# Fitting a minibinder to an Aquimarina SH3 domain-containing protein

The target, an SH3 domain-containing protein from Aquimarina: MKKILNLTLLIIIWNNVSYAQNKKCNSFEVWIDDDKGEFTNIRAEPNGTIIFKINHKNYNNWGYLVNVIDSKNGWLKINNITGMDECEISNFEGWIHTSVVGITTTHDIYLLDEPNGKRLLKIIGETLEHFKVLDEADGEKLIEIKGEKINHFKIIDIDCNWMKIKTKKGSGWVQSEKLCGNPVTTCP

The starting binder, 67 residues long: MSEQEVKIKHEDAEELRKLLKEFKEAMEKGNEKEMRKVFFKIFKILQKYLGPGLDPVLVLEAIKEAI

Co-folded model of the target and the binder:
């Protein structure tokens, strides 16, 4: 009995390790969306000791990107920080609270009750303000920011290539590829 | 639907014109690092006039339409 149990445990451990090693989970870049204080804190562990501070005062929100690789109990594990001035910190790992990052989409999405699960609700984008930006010297239009279907969400959990997000209408799961976290790349 | 006209100082307008051209050149070359650098410079100018709630995804879409 004791040896049979040990063999069964090894087979279970082996299968789980093999499955995890073959499953490809993509990381996901998100921007810092923190409107409190001067610094966004990065910690050694979830809710742990602060190991780095991002000074976001000079850029307000959206001045920094982080690469999310894991989540635990309302915290995101990140590597790499990219700032406005090509400040890029690599070979860095830390934890950041989900409340200080943002995610969006440019189209309607469905939230699911679990990864690959049933549709819970449809999130319809909202119309934002429309701005025409003009040169005061001659009134020439420089750029026009159109209020299109855009939603802003908070990430509350990650399961491989799925994100659980919180919206005004409820929470649910969506594939990360349907979300936009990097303002420079084309959003889906 | 809300629509607003926002006038910016001429020196910022000239810088924005320059940066839009630089973004276009970086995009044509596929230089993602340069696109990111120029994007943040554009975003900083616009945020000064449009406020801290300015959405970077909307700004990116606006840049793509302007160039």
């Amino acid at each position: 009995m004791k040896k049979i149990l040990n063999l069964t445990l090894l087979i279970i451990i082996w299968n789980n390790v093999s499955y995890a090693q073959n499953k490809k989970c993509n990381s996901f870049e998100v921007w810092i969306d923190d409107d409190k204080g001067e610094f966004t804190n990065i910690r050694a562990e979830p809710n742990g000791t602060i190991i780095f501070k991002i000074n976001h005062k000079n850029y307000n929100n959206w001045g920094y990107l982080v690469n999310v690789i894991d989540s635990k109990n309302g915290w995101l594990k990140i590597n790499n920080i990219t700032g406005m001035d090509e400040c890029e910190i690599s070979n860095f790992e830390g934890w950041i609270h989900t409340s200080v990052v943002g995610i969006t989409t440019t189209h309607d999405i469905y939230l699911l009750d679990e990864p690959n699960g049933k549709r819970l609700l449809k999130i319809i984008g909202e119309t934002l303000e429309h701005f025409k930006v003009l040169d005061e010297a001659d009134g020439e239009k420089l750029i026009e920011i159109k209020g299109e279907k855009i939603n802003h969400f908070k990430i509350i959990d990650i399961d491989c290539n799925w994100m659980k997000i919180k919206t005004k209408k409820g929470s649910g799961w969506v594939q990360s590829e349907k979300l936009c976290g990097n303002p420079v790349t084309t959003c889906p | 639907m809300s629509e607003q006209e926002v006038k910016i100082k001429h020196e910022d307008a000239e810088e924005l014109r320059k940066l839009l051209k630089e973004f276009k050149e970086a995009m044509e070359k596929g230089n993602e690092k340069e696109m990111r650098k120029v994007f943040f410079k554009i975003f900083k100018i616009l945020q000064k006039y449009l406020g801290p709630g300015l959405d970077p995804v909307l700004v990116l879409e606006a840049i793509k339409e302007a160039i």

The site has two main parts. The binder's N-terminal strand pairs with the target's strand from His130 to Glu136. Its three helices cover a neighbouring surface that includes target Trp62, Leu142, Ile143, Ile145, Pro183 and Val184, with acidic residues around the rim.

All structures and binding effects here are computed, not measured. Each round mutates the parent, the best design so far, and is compared with it.

## The helices and the paired strand

Would you keep the Lys64→Ser variant or drop it? Drop it; predicted binding suffers. Neither side chain at this helix 3 position holds a steady target contact, so nothing local explains the loss. Elsewhere, binder Arg36 loses its salt bridge to target Glu29, and binder Leu60 comes off target Pro183.

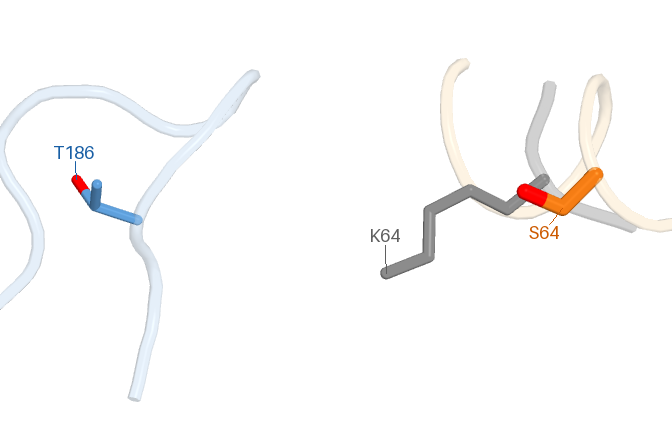
Lys64→Ser near target Thr186, with the old side chain gray, the new one orange and target residues blue. These views use one predicted model apiece and draw its polar contacts as dashes; the text goes by what most predictions agree on, which may be fewer bonds.

What is the net effect of Leu50→Phe + Ile63→Met? A net loss in predicted binding, so the parent stays. In helix 2, Leu50 rests on target Phe131, and phenylalanine extends that contact to target Val133 and Ile145. Position 63, in helix 3, only grazes target Ile143 either way. Binder Arg36, Phe40 and Leu58 lose contacts, perhaps because added bulk shifts the helices, but this round cannot separate the two mutations.

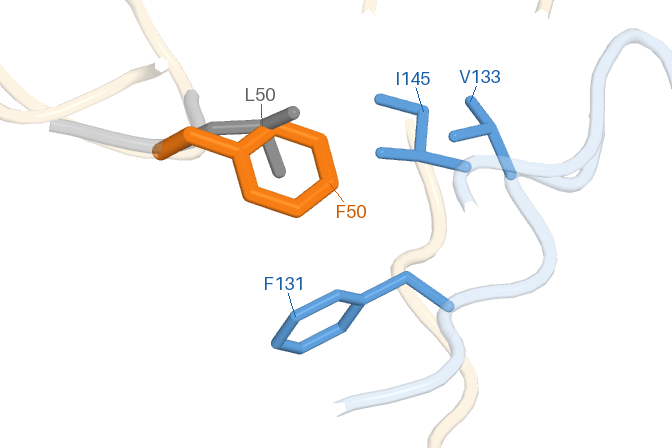
Leu50→Phe with target Phe131, Val133 and Ile145.

Is the binder improved by Ile8→Glu? It appears not; predicted binding worsens sharply, and the variant is dropped. Ile8 lies against target Val133 and Leu142 while its backbone hydrogen-bonds to target Leu134 and Glu136. With glutamate, the complex has no reliable modelled arrangement. A charge in this hydrophobic spot probably unseats the strand.

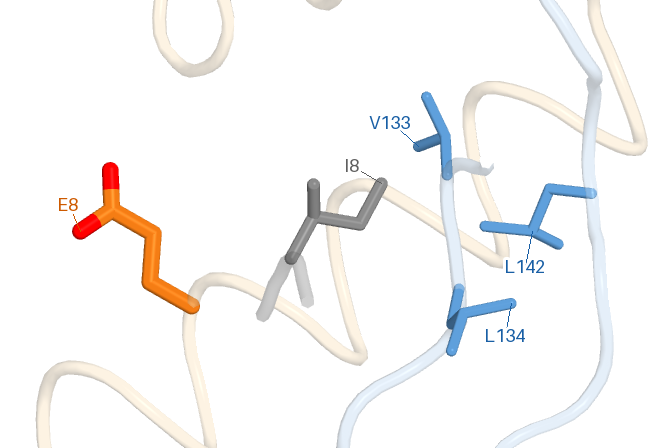
Ile8→Glu, laid onto the parent's pose, with target Val133, Leu134 and Leu142.

## Helix 3, the loop before it and the strand

What does Leu60→Gly do to the complex? It is predicted to strengthen it, and the variant becomes the parent. Leu60, in helix 3, sits on target Pro183 and Val184, whereas glycine merely brushes Pro183. Binder Phe23 now reaches target Val184, though binder Arg36, Phe40 and Leu58 each give up a contact. Removing the side chain may let this target loop settle against the binder, but the contacts alone don't establish that.

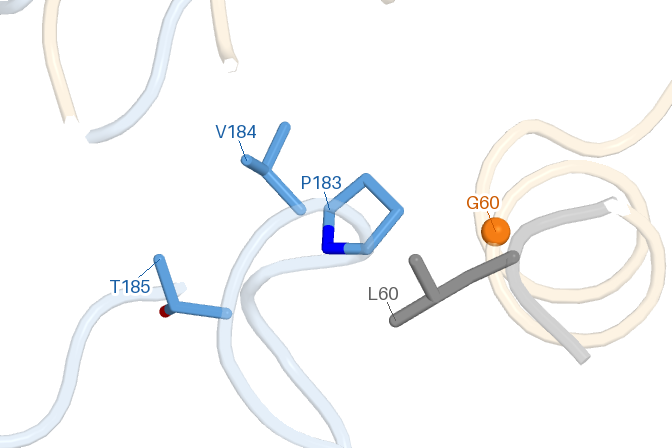
Leu60→Gly with target Pro183, Val184 and Thr185.

Would you keep Leu54→Phe + Glu61→Val? Either way; predicted binding doesn't shift, and the parent stays. Loop residue Leu54 skims target Ile145, while phenylalanine packs against both Ile145 and Phe131. In helix 3, position 61 trades a faint contact with target Cys187 for one with Thr106. The added hydrophobic contact brings no evident benefit in this pairing.

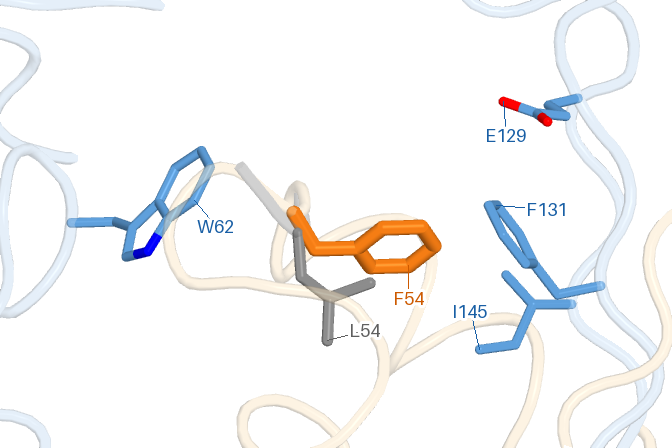
Leu54→Phe with target Trp62, Glu129, Phe131 and Ile145.

What is the net effect of Val6→Met? None is predicted, so valine stays. Methionine loses valine's packing against target Phe131 but keeps the backbone hydrogen bonds to target Lys132 and Leu134. This strand position seems to contribute mainly through its backbone.

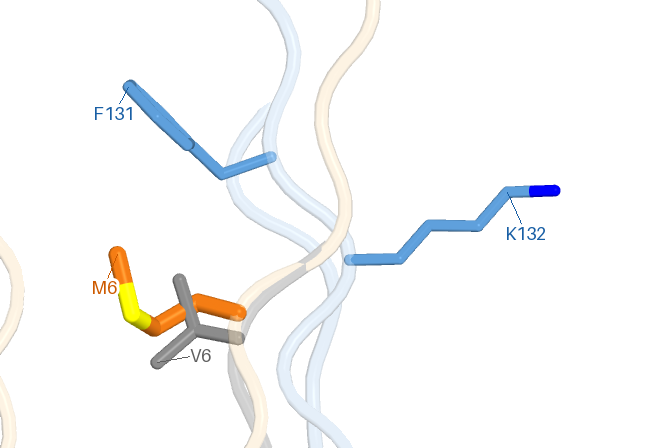
Val6→Met with target Phe131 and Lys132.

Does Lys44→Met + Asp55→Leu improve the binder? It appears not; predicted binding worsens, and both are dropped. Position 44, in helix 2, has no lasting target contact with either residue. Loop residue Asp55 forms a salt bridge with target Lys149, which leucine exchanges for packing on Ile150. Binder Val57 also leaves target Trp31. Losing the charge pair is a plausible cause, though neither mutation is tested alone.

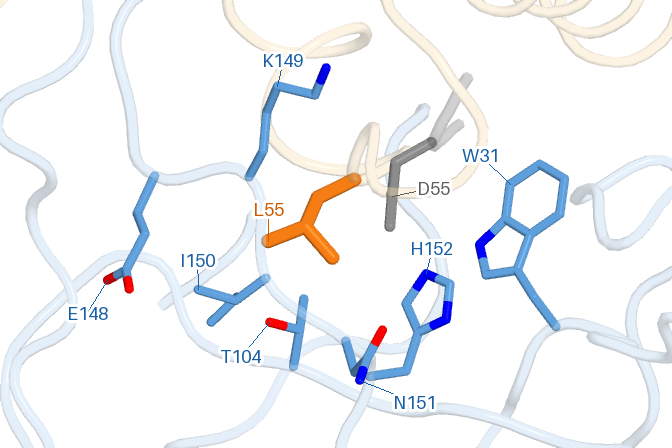
Asp55→Leu with target residues including Lys149, Ile150 and His152.

## Helix 1 and the N-terminus

What does Arg17→Ala do to the complex? Nothing notable to its predicted strength, and arginine stays. From helix 1, Arg17 forms salt bridges with target Asp135 and Glu140 and leans on Leu142. Alanine retains only a light touch on Leu142. Exposed salt bridges compete with water, which may be why these are dispensable. Binder Glu14 also ceases to sit near the like-charged target Asp135, possibly offsetting the loss.

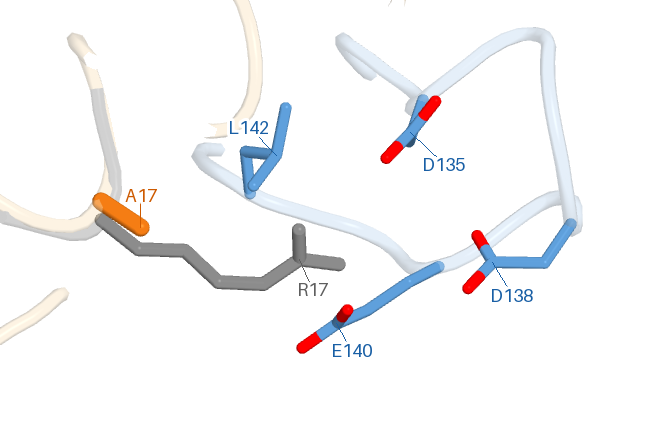
Arg17→Ala with target Asp135, Asp138, Glu140 and Leu142.

Would you keep Ser2→Gln? Either way; binding is predicted to hold level, so serine remains. In this parent, Ser2 just brushes target Leu128 and His130. The glutamine variant makes a backbone hydrogen bond to His130, which may be worth little at a chain end liable to fray.

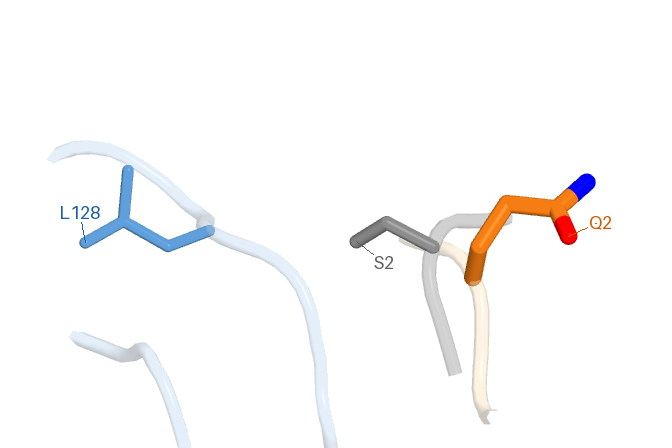
Ser2→Gln with target Leu128.

What is the net effect of Phe23→Arg? No net change in predicted binding, and the parent is retained. Phe23, in helix 1, packs against target Val184, while arginine hydrogen-bonds to the backbone of target Val184 and Thr185. This loop offers both a hydrophobic side chain and polar backbone, and the two ways of engaging it seem comparable.

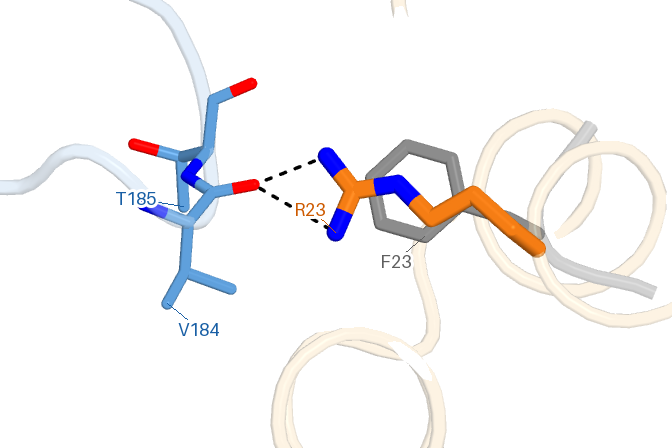
Phe23→Arg with target Val184 and Thr185.

Is the binder improved by Leu20→Arg? It appears not; predicted binding is unchanged, and leucine stays. Leu20, also in helix 1, lies at the fringe of target Leu142 and Ile143. Arginine hydrogen-bonds to the Leu142 backbone, and binder Leu46 gains packing on target Ile143. The cost of drawing a charged group out of water may cancel these additions.

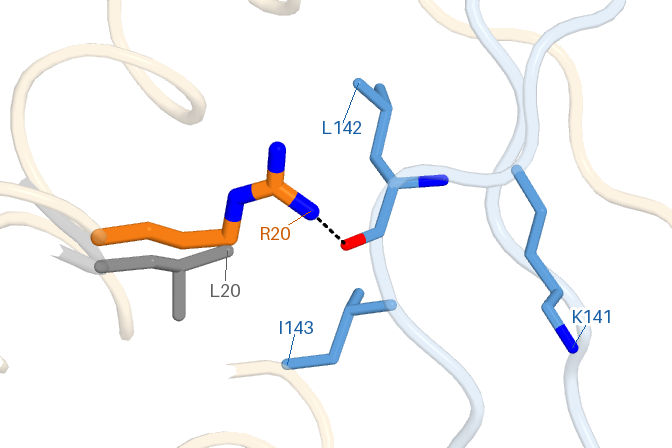
Leu20→Arg with target Lys141, Leu142 and Ile143.

What does Glu3→Lys do to the complex? Nothing notable is predicted, so it is not carried forward. Glu3, on the strand, rests on target His130 and forms a salt bridge with target Lys132. Lysine keeps the packing and loses the bridge. Since even reversing the charge is tolerated, that bridge probably contributes little.

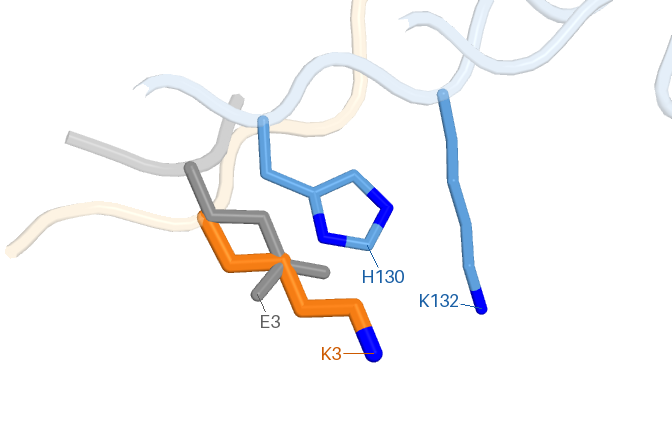
Glu3→Lys with target His130 and Lys132.

Would you keep Glu3→Tyr + Leu54→Ile? Either way; predicted binding stays about the same, and the parent stands. Tyrosine gives up the salt bridge but lies across target His130 and Lys132. Isoleucine turns Leu54's glancing contact into packing on target Phe131 and Ile145. As with phenylalanine, closer contact from position 54 comes without a predicted gain, though again a second mutation is present.

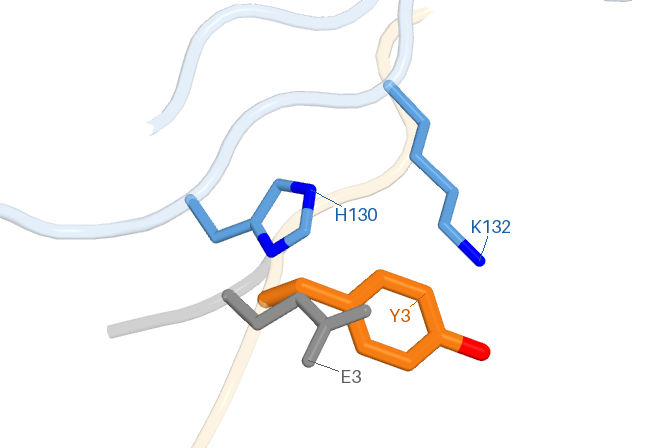
Glu3→Tyr with target His130 and Lys132.

## Helix 3 and positions across the interface

What is the net effect of Glu61→Met? A net gain in predicted binding, making this the parent. Glu61 grazes target Cys187, and methionine lightly touches target Thr106 and Pro188. Nearby, binder Asp55 gains a hydrogen bond to target His152, while binder Val57 and Leu58 pick up target Cys187 and Ile145. A long, flexible, uncharged side chain may help helix 3 seat. Charge removal alone may not suffice, since valine here gave no gain when paired with Phe54.

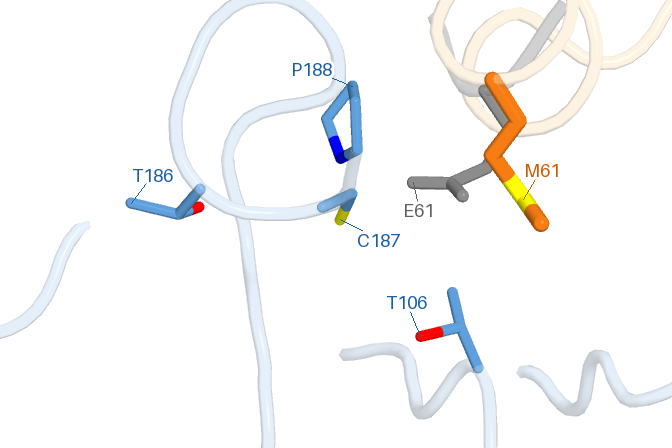
Glu61→Met with target Thr106, Thr186, Cys187 and Pro188.

Is the binder improved by Glu3→Gln + Leu54→Ala? It appears so; predicted binding rises, and both are carried forward. Glutamine stays on target His130, shedding the salt bridge to target Lys132 and the like-charge approach to target Glu144. Alanine gives up Leu54's slight contact with target Ile145. Elsewhere, binder Arg36 gains a hydrogen bond to target Thr82 and binder Phe40 reaches target Trp31, while some other helix 2 contacts fade. Less repulsion or a roomier loop could be responsible, but neither mutation is isolated, and the earlier replacements of Glu3 brought no gain.

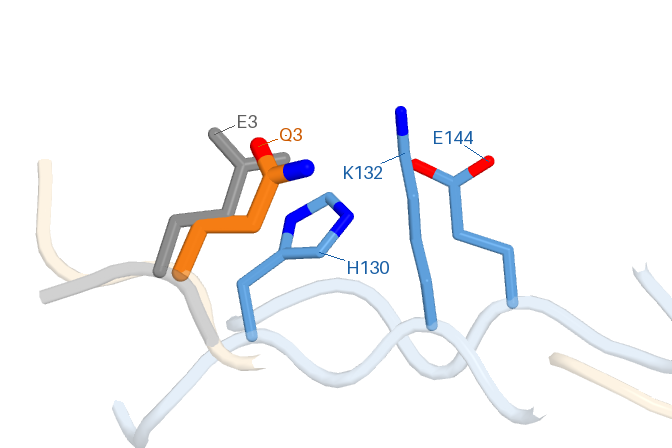
Glu3→Gln with target His130, Lys132 and Glu144.

What does Leu16→Phe + Glu65→Arg do to the complex? It is predicted to weaken it, so both are dropped. In helix 1, phenylalanine adds target Ile143 to Leu16's contact with target Leu142. In helix 3, Glu65 pairs with target Lys146, whereas arginine pairs with target Glu148 and lies on Ile145. Strand contacts also change, with binder Gln3 leaving target His130 and binder Gln4 leaving target Glu129. Either mutation might disturb the fit.

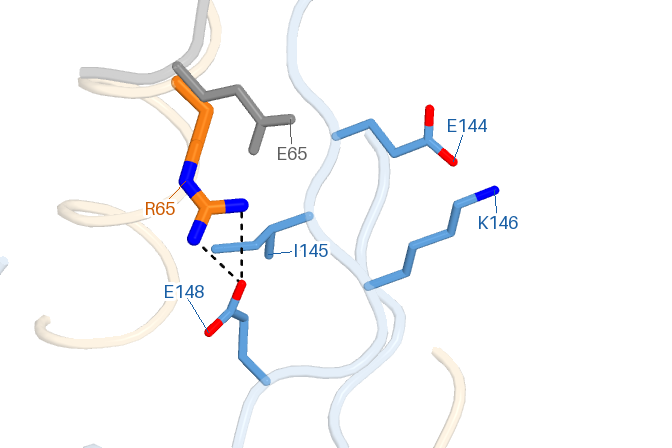
Glu65→Arg with target Glu144, Ile145, Lys146 and Glu148.

Would you keep Ile63→Met on its own? Either way; predicted binding doesn't shift, and isoleucine stays. Both residues only skim target Ile143, though binder Lys64 loses a hydrogen bond to the backbone of target Val184. This tolerance points toward Leu50→Phe as the cause of the earlier paired loss, although the parent has changed since then.

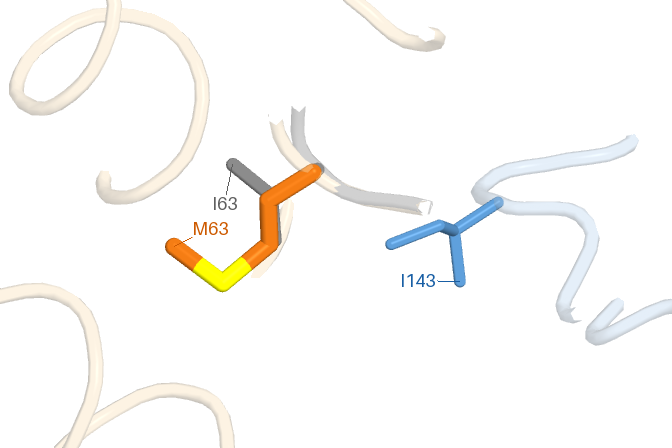
Ile63→Met with target Ile143.

## The whole interface

The best design carries Glu3→Gln + Leu54→Ala + Leu60→Gly + Glu61→Met. It is predicted to bind far better than the start, with a confidently modelled interface.

Its sequence: MSQQEVKIKHEDAEELRKLLKEFKEAMEKGNEKEMRKVFFKIFKILQKYLGPGADPVLVGMAIKEAI

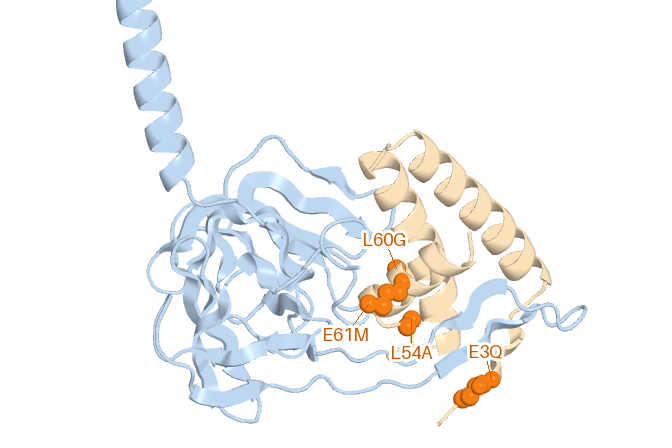
The final complex, with the target pale blue, the binder pale orange and side chains that differ from the start as orange spheres.

What does this target want from a binder? The predictions favor a strand paired with target His130 through Glu136, anchored by a hydrophobic side chain at binder position 8 against target Val133 and Leu142. Binder positions 2, 6, 17, 20, 23 and 63 tolerate the single substitutions tried.

In the model, helix 2 supplies broad aromatic packing: binder Phe39 on target Pro183 and Val184, Phe40 on target Trp31 and Met84, and Phe43 on target Trp62. These positions were not varied.

Around helix 3, the predictions favor glycine at 60 and methionine at 61, which in the final model packs against target Thr106, Glu148 and Pro188. They also favor Lys64, which now hydrogen-bonds to the backbone of the target's C-terminal loop. Gln3 and Ala54 are favored as a pair. On the weaker evidence of paired mutations, it is sensible to retain leucine at 16 and 50, Lys44, and acidic residues at 55 and 65.

Above all, the predictions argue against an acidic residue at position 8. They also discourage adding bulk merely to make more contact, since none of the variants introducing an aromatic ring improves predicted binding.